Nanobody substitutions against a bacilliredoxin

The starting design is a 112-residue nanobody with no reliably predicted position on its target, a bacterial bacilliredoxin of the BrxA/BrxB family. All structures and binding effects described here are computed, and none is an experimental measurement.

Target sequence: MYPEEMTKPMRLELVESGVTELVTAADVARELDNAKGTAVVLINSVCGCAAGAARPGYLMAKEALEAQPDRWLTAFAGVHKEAVDAVRARVPAPPSSPCIVLFKDGKPVTMMHRSDIEVRNAQGVAGVLEAMFREFCRVEAKS

Starting nanobody: EVQLVESGGGLVQAGGSLRLSCVASGIIVRRYEIAWYRQPPGNERDWVATIEPSGTLYADSVKGRFTVSRDNAKNTLYLQMNSLEPEDTATYYCWDFDLDIWGQGTLVTVSS

Residues are numbered sequentially along each chain, without an antibody numbering scheme. Substitutions are always in the nanobody, whose binding loops are CDR1, CDR2 and CDR3. Each mutant is compared with the parent sequence, meaning the best design up to that point.

1. Q: What does R30H+L57A+D98Y, one substitution in each CDR, do?
A: Predicted binding is reduced, and the starting design stays. The mutant trades charged side chains for rings at 30 and 98 and shortens Leu57. Neither design has a dependable placement, so contacts cannot explain the loss.

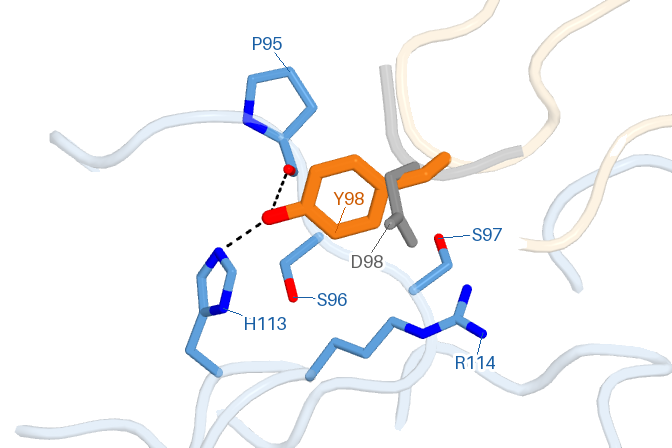
D98Y with target Pro95, Ser97 and Arg114; in close-ups the old side chain is gray, the new one orange and target residues blue. Dashes in these pictures mark polar contacts in a single prediction; the discussion ignores those that don't recur across predictions.

2. Q: How does D98G+L99V+D100S, all in CDR3, compare?
A: It is inferior by the score and is dropped. The loop loses acidic groups and bulk, and glycine may loosen it, but the complex remains too uncertain to identify a cause.

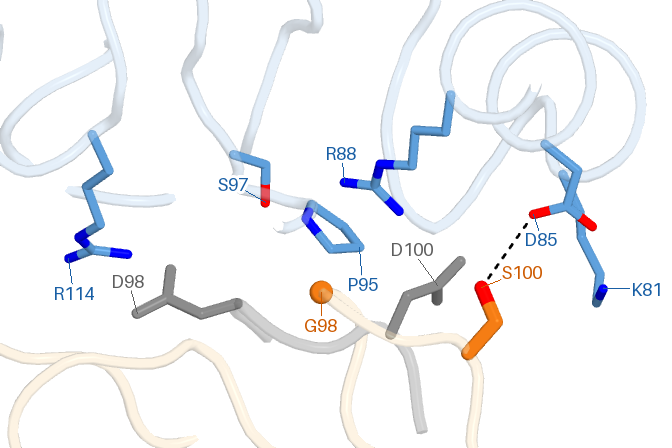
D98G+D100S with target Lys81, Arg88 and Arg114.

3. Q: What follows from P53V+D98W, in CDR2 and CDR3?
A: This mutant is predicted to bind more weakly and is set aside. Valine lifts proline's backbone restraint, and tryptophan puts a large ring in place of a small acid. Again there are no trustworthy contacts to interpret.

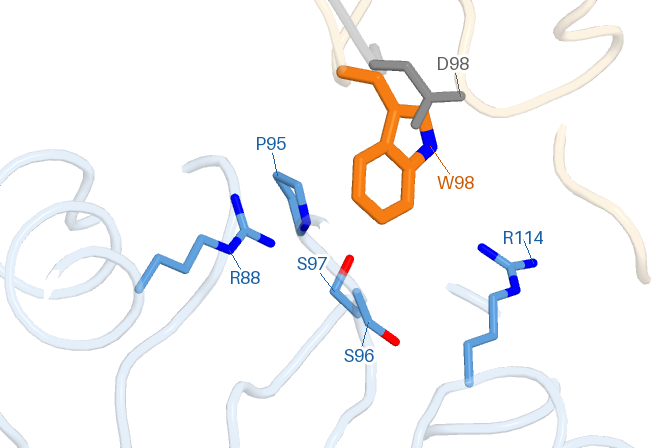
D98W, with the old binder overlaid on the new pose, and target Arg88, Pro95 and Arg114.

4. Q: How does L57Y+F97D, in CDR2 and CDR3, fare?
A: Predicted binding is improved, and this becomes the parent sequence. A defined interface now appears. The nanobody's Tyr57 hydrogen-bonds to the backbone of target Val46, while its Asp97 rests against target Ala77 and hydrogen-bonds to the Gly78 backbone. Loops often leave backbone groups available to polar side chains, so either substitution may help fix the orientation.

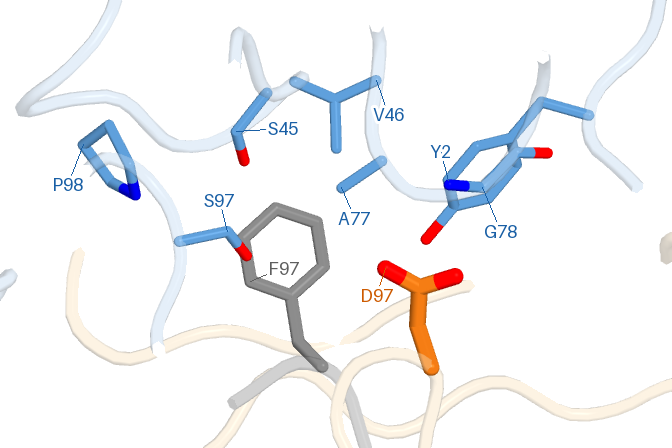
F97D with target Tyr2, Ala77 and Gly78.

5. Q: What happens with T50V+S54M+D100Y, spanning CDR2 and CDR3?
A: The predicted loss is large, so the parent sequence stays. In the parent, Thr50 touches and hydrogen-bonds to target Tyr2, Ser54 bonds to the target's Gly48 backbone, and Asp100 forms a salt bridge with target Lys81. The mutant removes the hydroxyls and charge involved and can no longer be placed reliably. Any of these removals could contribute.

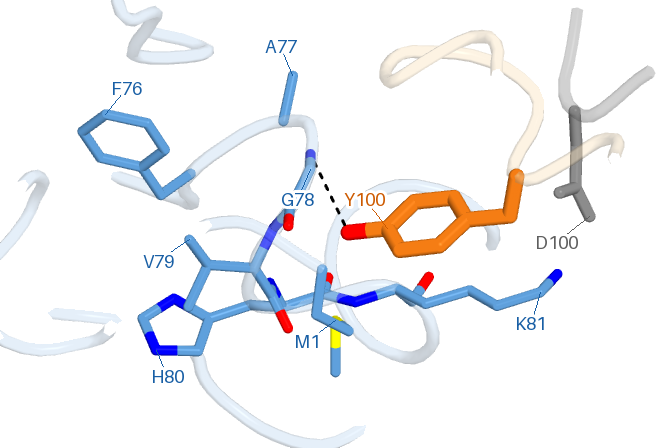
D100Y with target Gly78, His80 and Lys81.

6. Q: What is the effect of Y57I+D98E, in CDR2 and CDR3?
A: Predicted binding is essentially unchanged, and neither substitution is kept. Ile57 gives up the bond to target Val46 but lies against target Met6. Glu98 preserves Asp98's salt bridge to target Arg88 and engages more of the target's Pro95–Ser97 loop. Elsewhere, nanobody Glu33 exchanges hydrogen bonds to target Tyr2 and Ser45 for a salt bridge with Arg114. The gains and losses plausibly cancel.

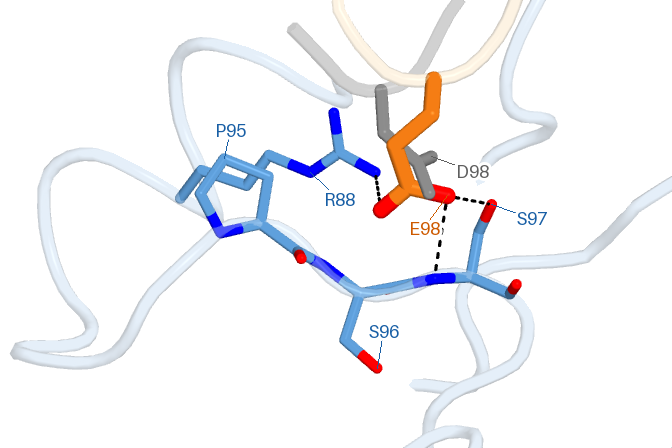
D98E with target Arg88, Pro95, Ser96 and Ser97.

7. Q: Where does I34M+Y57F+D97F, touching every CDR, stand?
A: It is far inferior by the score and is discarded. Phe57 lacks the hydroxyl that bonded to target Val46, and Phe97 cannot repeat aspartate's bond to target Gly78; Ile34 had no consistent target contact. Removing those polar links together may be why the orientation becomes uncertain, but no single substitution can be blamed.

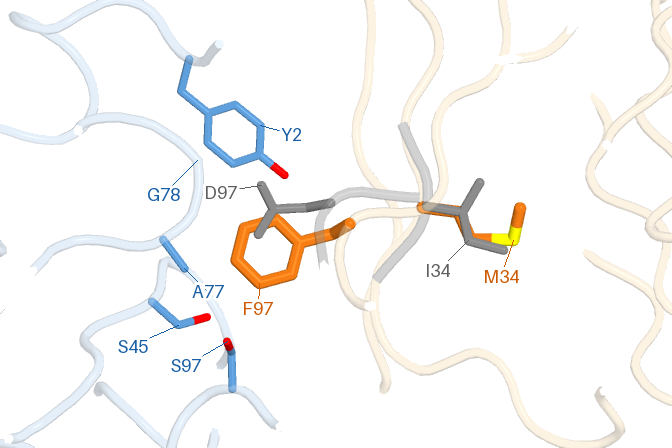
I34M+D97F with target Tyr2, Ala77 and Gly78.

8. Q: What comes of P53W+Y57S, both in CDR2?
A: The result is a predicted loss, leaving the parent sequence in place. Its Pro53 sits against target Arg114, and its Tyr57 reaches the target's Val46 backbone. Tryptophan may be too bulky at the former site and serine too short at the latter, though the mutant has no dependable structure to confirm this.

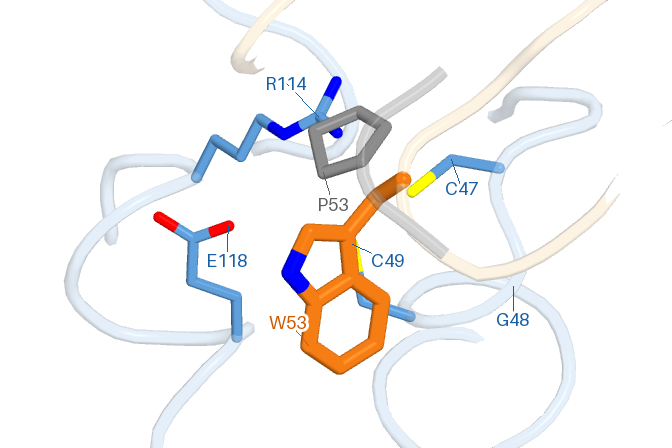
P53W with target Cys47, Arg114 and Glu118.

9. Q: How does E33L+S54N, in CDR1 and CDR2, compare?
A: It is about level by the score and is not adopted. Glu33 hydrogen-bonded to target Tyr2 and Ser45, and Ser54 to target Gly48. Leu33 only grazes the target's Tyr2, Ser45, Val46 and Arg114, while Asn54 brushes its Gly48 and Cys49. The old bonds seem dispensable here, perhaps because they barely repay the cost of taking polar groups out of water.

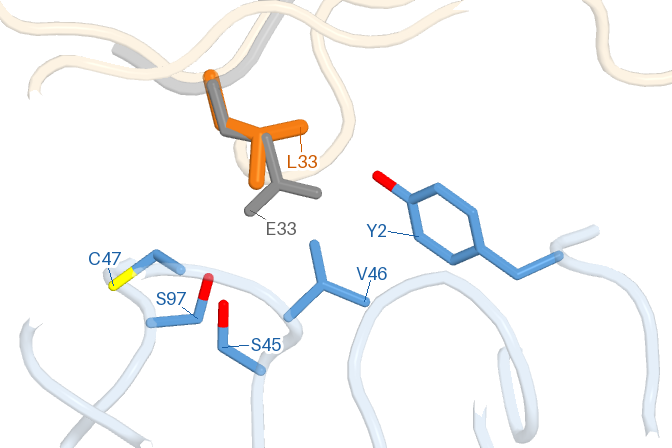
E33L with target Tyr2, Ser45 and Val46.

10. Q: What does L99W+D100Y do in CDR3?
A: Predicted binding is reduced, so neither is retained. In the parent, Leu99 leans on target Pro95 and Asp100 pairs with Lys81 on a target helix. With large aromatics at both positions, no clear binding arrangement emerges. The missing negative charge is a plausible cause, as is crowding.

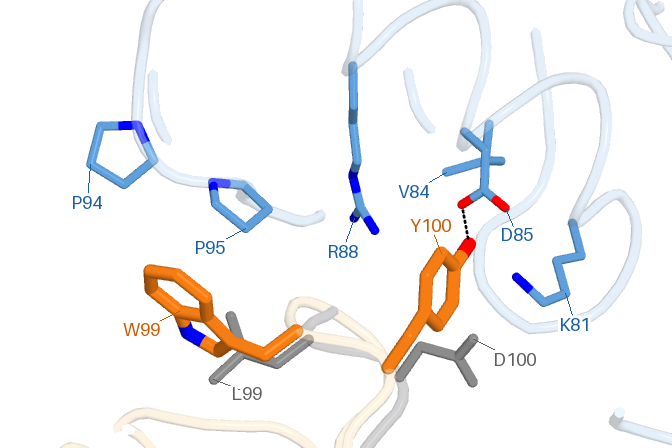
L99W+D100Y with target Lys81, Arg88 and Pro95.

11. Q: What happens with Y32H+S54Y, in CDR1 and CDR2?
A: The mutant is predicted to bind more tightly and becomes the parent sequence. Tyr54 replaces serine's bond to target Gly48 with packing across the target's Cys47, Gly48 and Cys49, plus a hydrogen bond to its Glu118. His32 lightly touches target Arg114, whereas Tyr32 had no lasting contact. The broader coverage at 54 may explain the gain, although the substitutions are not tested separately.

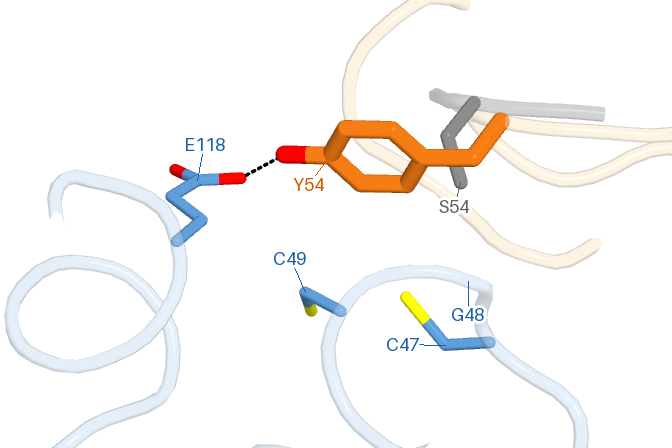
S54Y with target Cys47, Gly48, Cys49 and Glu118.

12. Q: How does Y54H+Y57G, within CDR2, fare?
A: Predicted binding is sharply reduced, and both tyrosines stay. Tyr54 covered target Cys47–Cys49 and reached Glu118, while Tyr57 touched target Met6 and bonded to Val46. Histidine is smaller and glycine has no side chain, so CDR2 probably loses much of its contact surface. The mutant's placement is unresolved.

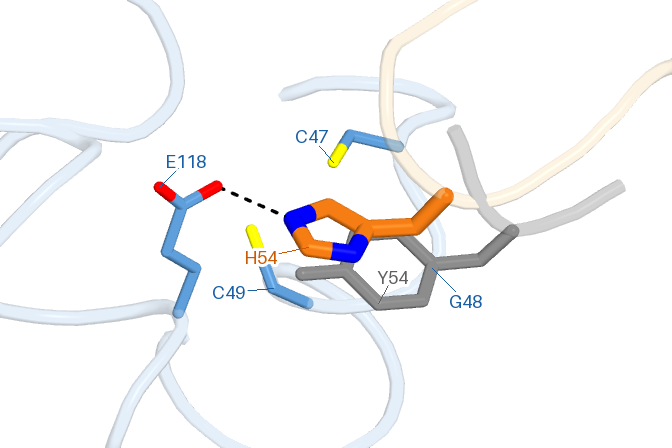
Y54H with target Cys47, Gly48, Cys49 and Glu118.

13. Q: What follows from D97F+L99S+D100E, all in CDR3?
A: This is superior by the score, and all three are carried forward. Phe97 gives up aspartate's bond to target Gly78 but nestles against that residue and target Tyr2, with its backbone bonding to target Arg88. The longer Glu100 keeps the salt bridge to target Lys81 and adds one to Arg88, despite approaching the target's negative Asp85. Position 99 has no regular contact before or after. D97F also appears in mutant 7, so its companions or the surrounding sequence evidently matter.

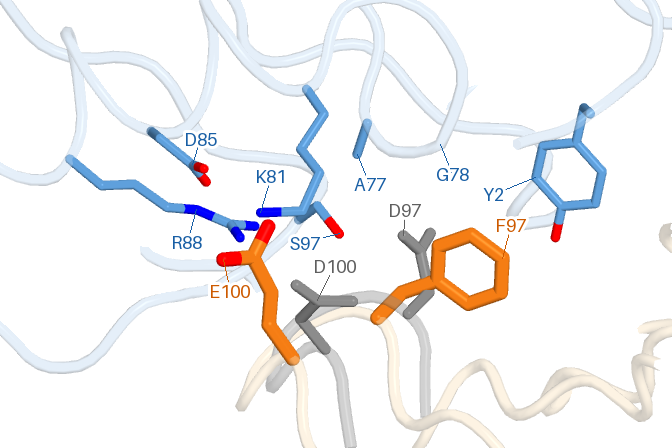
D97F+D100E with target Tyr2, Gly78, Lys81, Asp85 and Arg88.

14. Q: What is the effect of R30E+R31H+I34M in CDR1?
A: There is a predicted gain, making this the parent sequence. His31 retains the backbone hydrogen bond to target Arg114 but loses arginine's salt bridge to target Glu118. Positions 30 and 34 make no sustained target contact in either design. The contacts do not explain the gain; less positive charge near target Arg114 is one possibility.

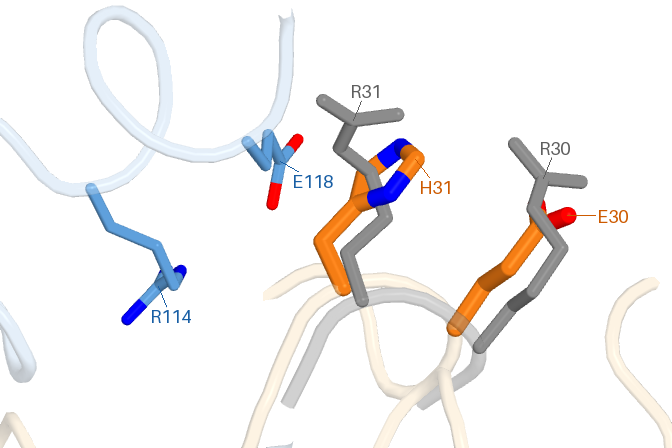
R30E+R31H with target Arg114 and Glu118.

15. Q: Where does Y57F+E100F, in CDR2 and CDR3, stand?
A: It is predicted to bind much more weakly and is dropped. Phenylalanine can reproduce neither Tyr57's hydrogen bond to target Val46 nor Glu100's salt bridges to target Lys81 and Arg88, and the complex loses its definition. Any relief of repulsion from target Asp85 appears insufficient to compensate.

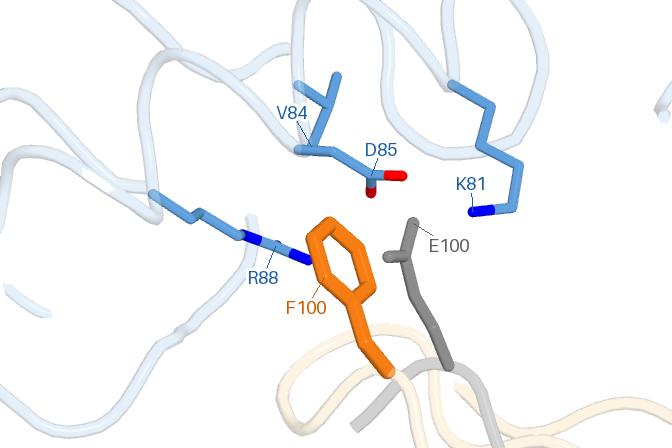
E100F with target Lys81, Asp85 and Arg88.

16. Q: What comes of V29I+Y54Q, in CDR1 and CDR2?
A: Predicted binding is improved, and both enter the parent sequence. Position 29 has no persistent target contact either way, and Gln54 touches only Gly48 of the target stretch that tyrosine covered. Meanwhile, nanobody Glu33 regains its bond to target Ser45 and meets Cys47, while nanobody Asp98 loses a bond to target Ser97. The interface may settle differently, but the contacts offer no clear explanation.

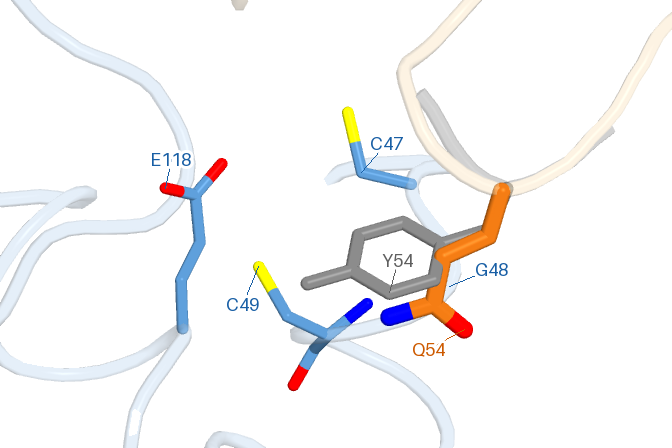
Y54Q with target Cys47, Gly48 and Cys49.

17. Q: How does D98M+E100Q, in CDR3, compare?
A: It brings a large predicted loss and is not kept. In the parent, Asp98 lies along the target's Pro95–Ser97 loop and forms a salt bridge with its Arg114, while Glu100 pairs with target Lys81. Both replacements are neutral, and the mutant has no settled position. Since glutamine closely matches glutamate in size, lost charge is a likely factor, though methionine's shape may also matter.

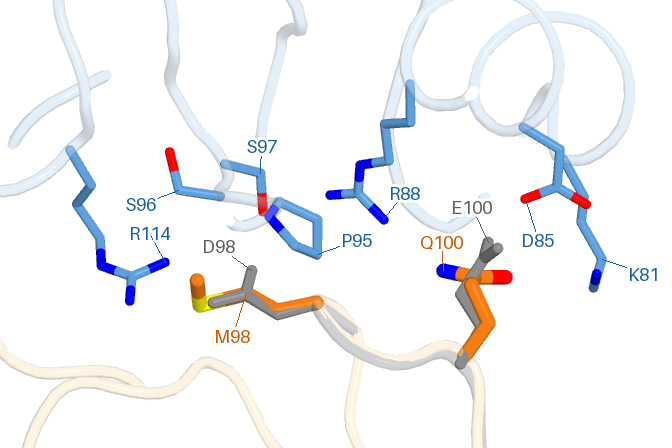
D98M+E100Q, overlaid on the earlier design's pose, with target Lys81, Arg88, Ser97 and Arg114.

The best design overall is mutant 16, which is far superior to the start by the score and has a confidently modelled interface. It carries V29I+R30E+R31H+Y32H+I34M+S54Q+L57Y+L99S+D100E, with position 97 back at its original phenylalanine.

Final nanobody: EVQLVESGGGLVQAGGSLRLSCVASGIIIEHHEMAWYRQPPGNERDWVATIEPQGTYYADSVKGRFTVSRDNAKNTLYLQMNSLEPEDTATYYCWDFDSEIWGQGTLVTVSS

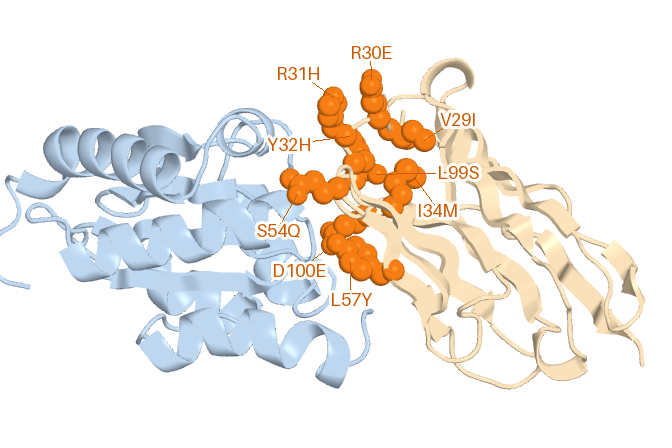
The whole final complex, with the target pale blue, the binder pale orange and side chains that differ from the start as orange spheres.

What does this target want from a binder? The predictions most consistently favor acids at nanobody positions 98 and 100, facing the target's basic Lys81, Arg88 and Arg114. Aspartate and glutamate are both accommodated. Every mutant that removes either charge is inferior by the score, although each carries other substitutions too. At nanobody position 97, phenylalanine packs against target Tyr2 and Gly78, while aspartate offers a polar alternative in an earlier background.

In CDR2, the predictions favor Tyr57, with isoleucine tolerated alongside D98E. Both reach target Met6, and the final design keeps that packing without the Val46 hydrogen bond, so the hydroxyl's role is uncertain. Nanobody position 54 suits glutamine or tyrosine beside target Gly48.

Retained nanobody residues carry much of the remaining interface. Polar Glu33 and Thr50 bond to target Tyr2, Glu52 bonds to the target's Gly48 backbone, and the framework aromatics Tyr37 and Trp47 cover the target's N-terminal residues. Nanobody position 31 holds target Arg114 through its backbone, with either arginine or histidine.

Judging from combined substitutions, the predictions argue against neutral residues at 98 or 100, and against glycine, alanine, serine or phenylalanine at 57.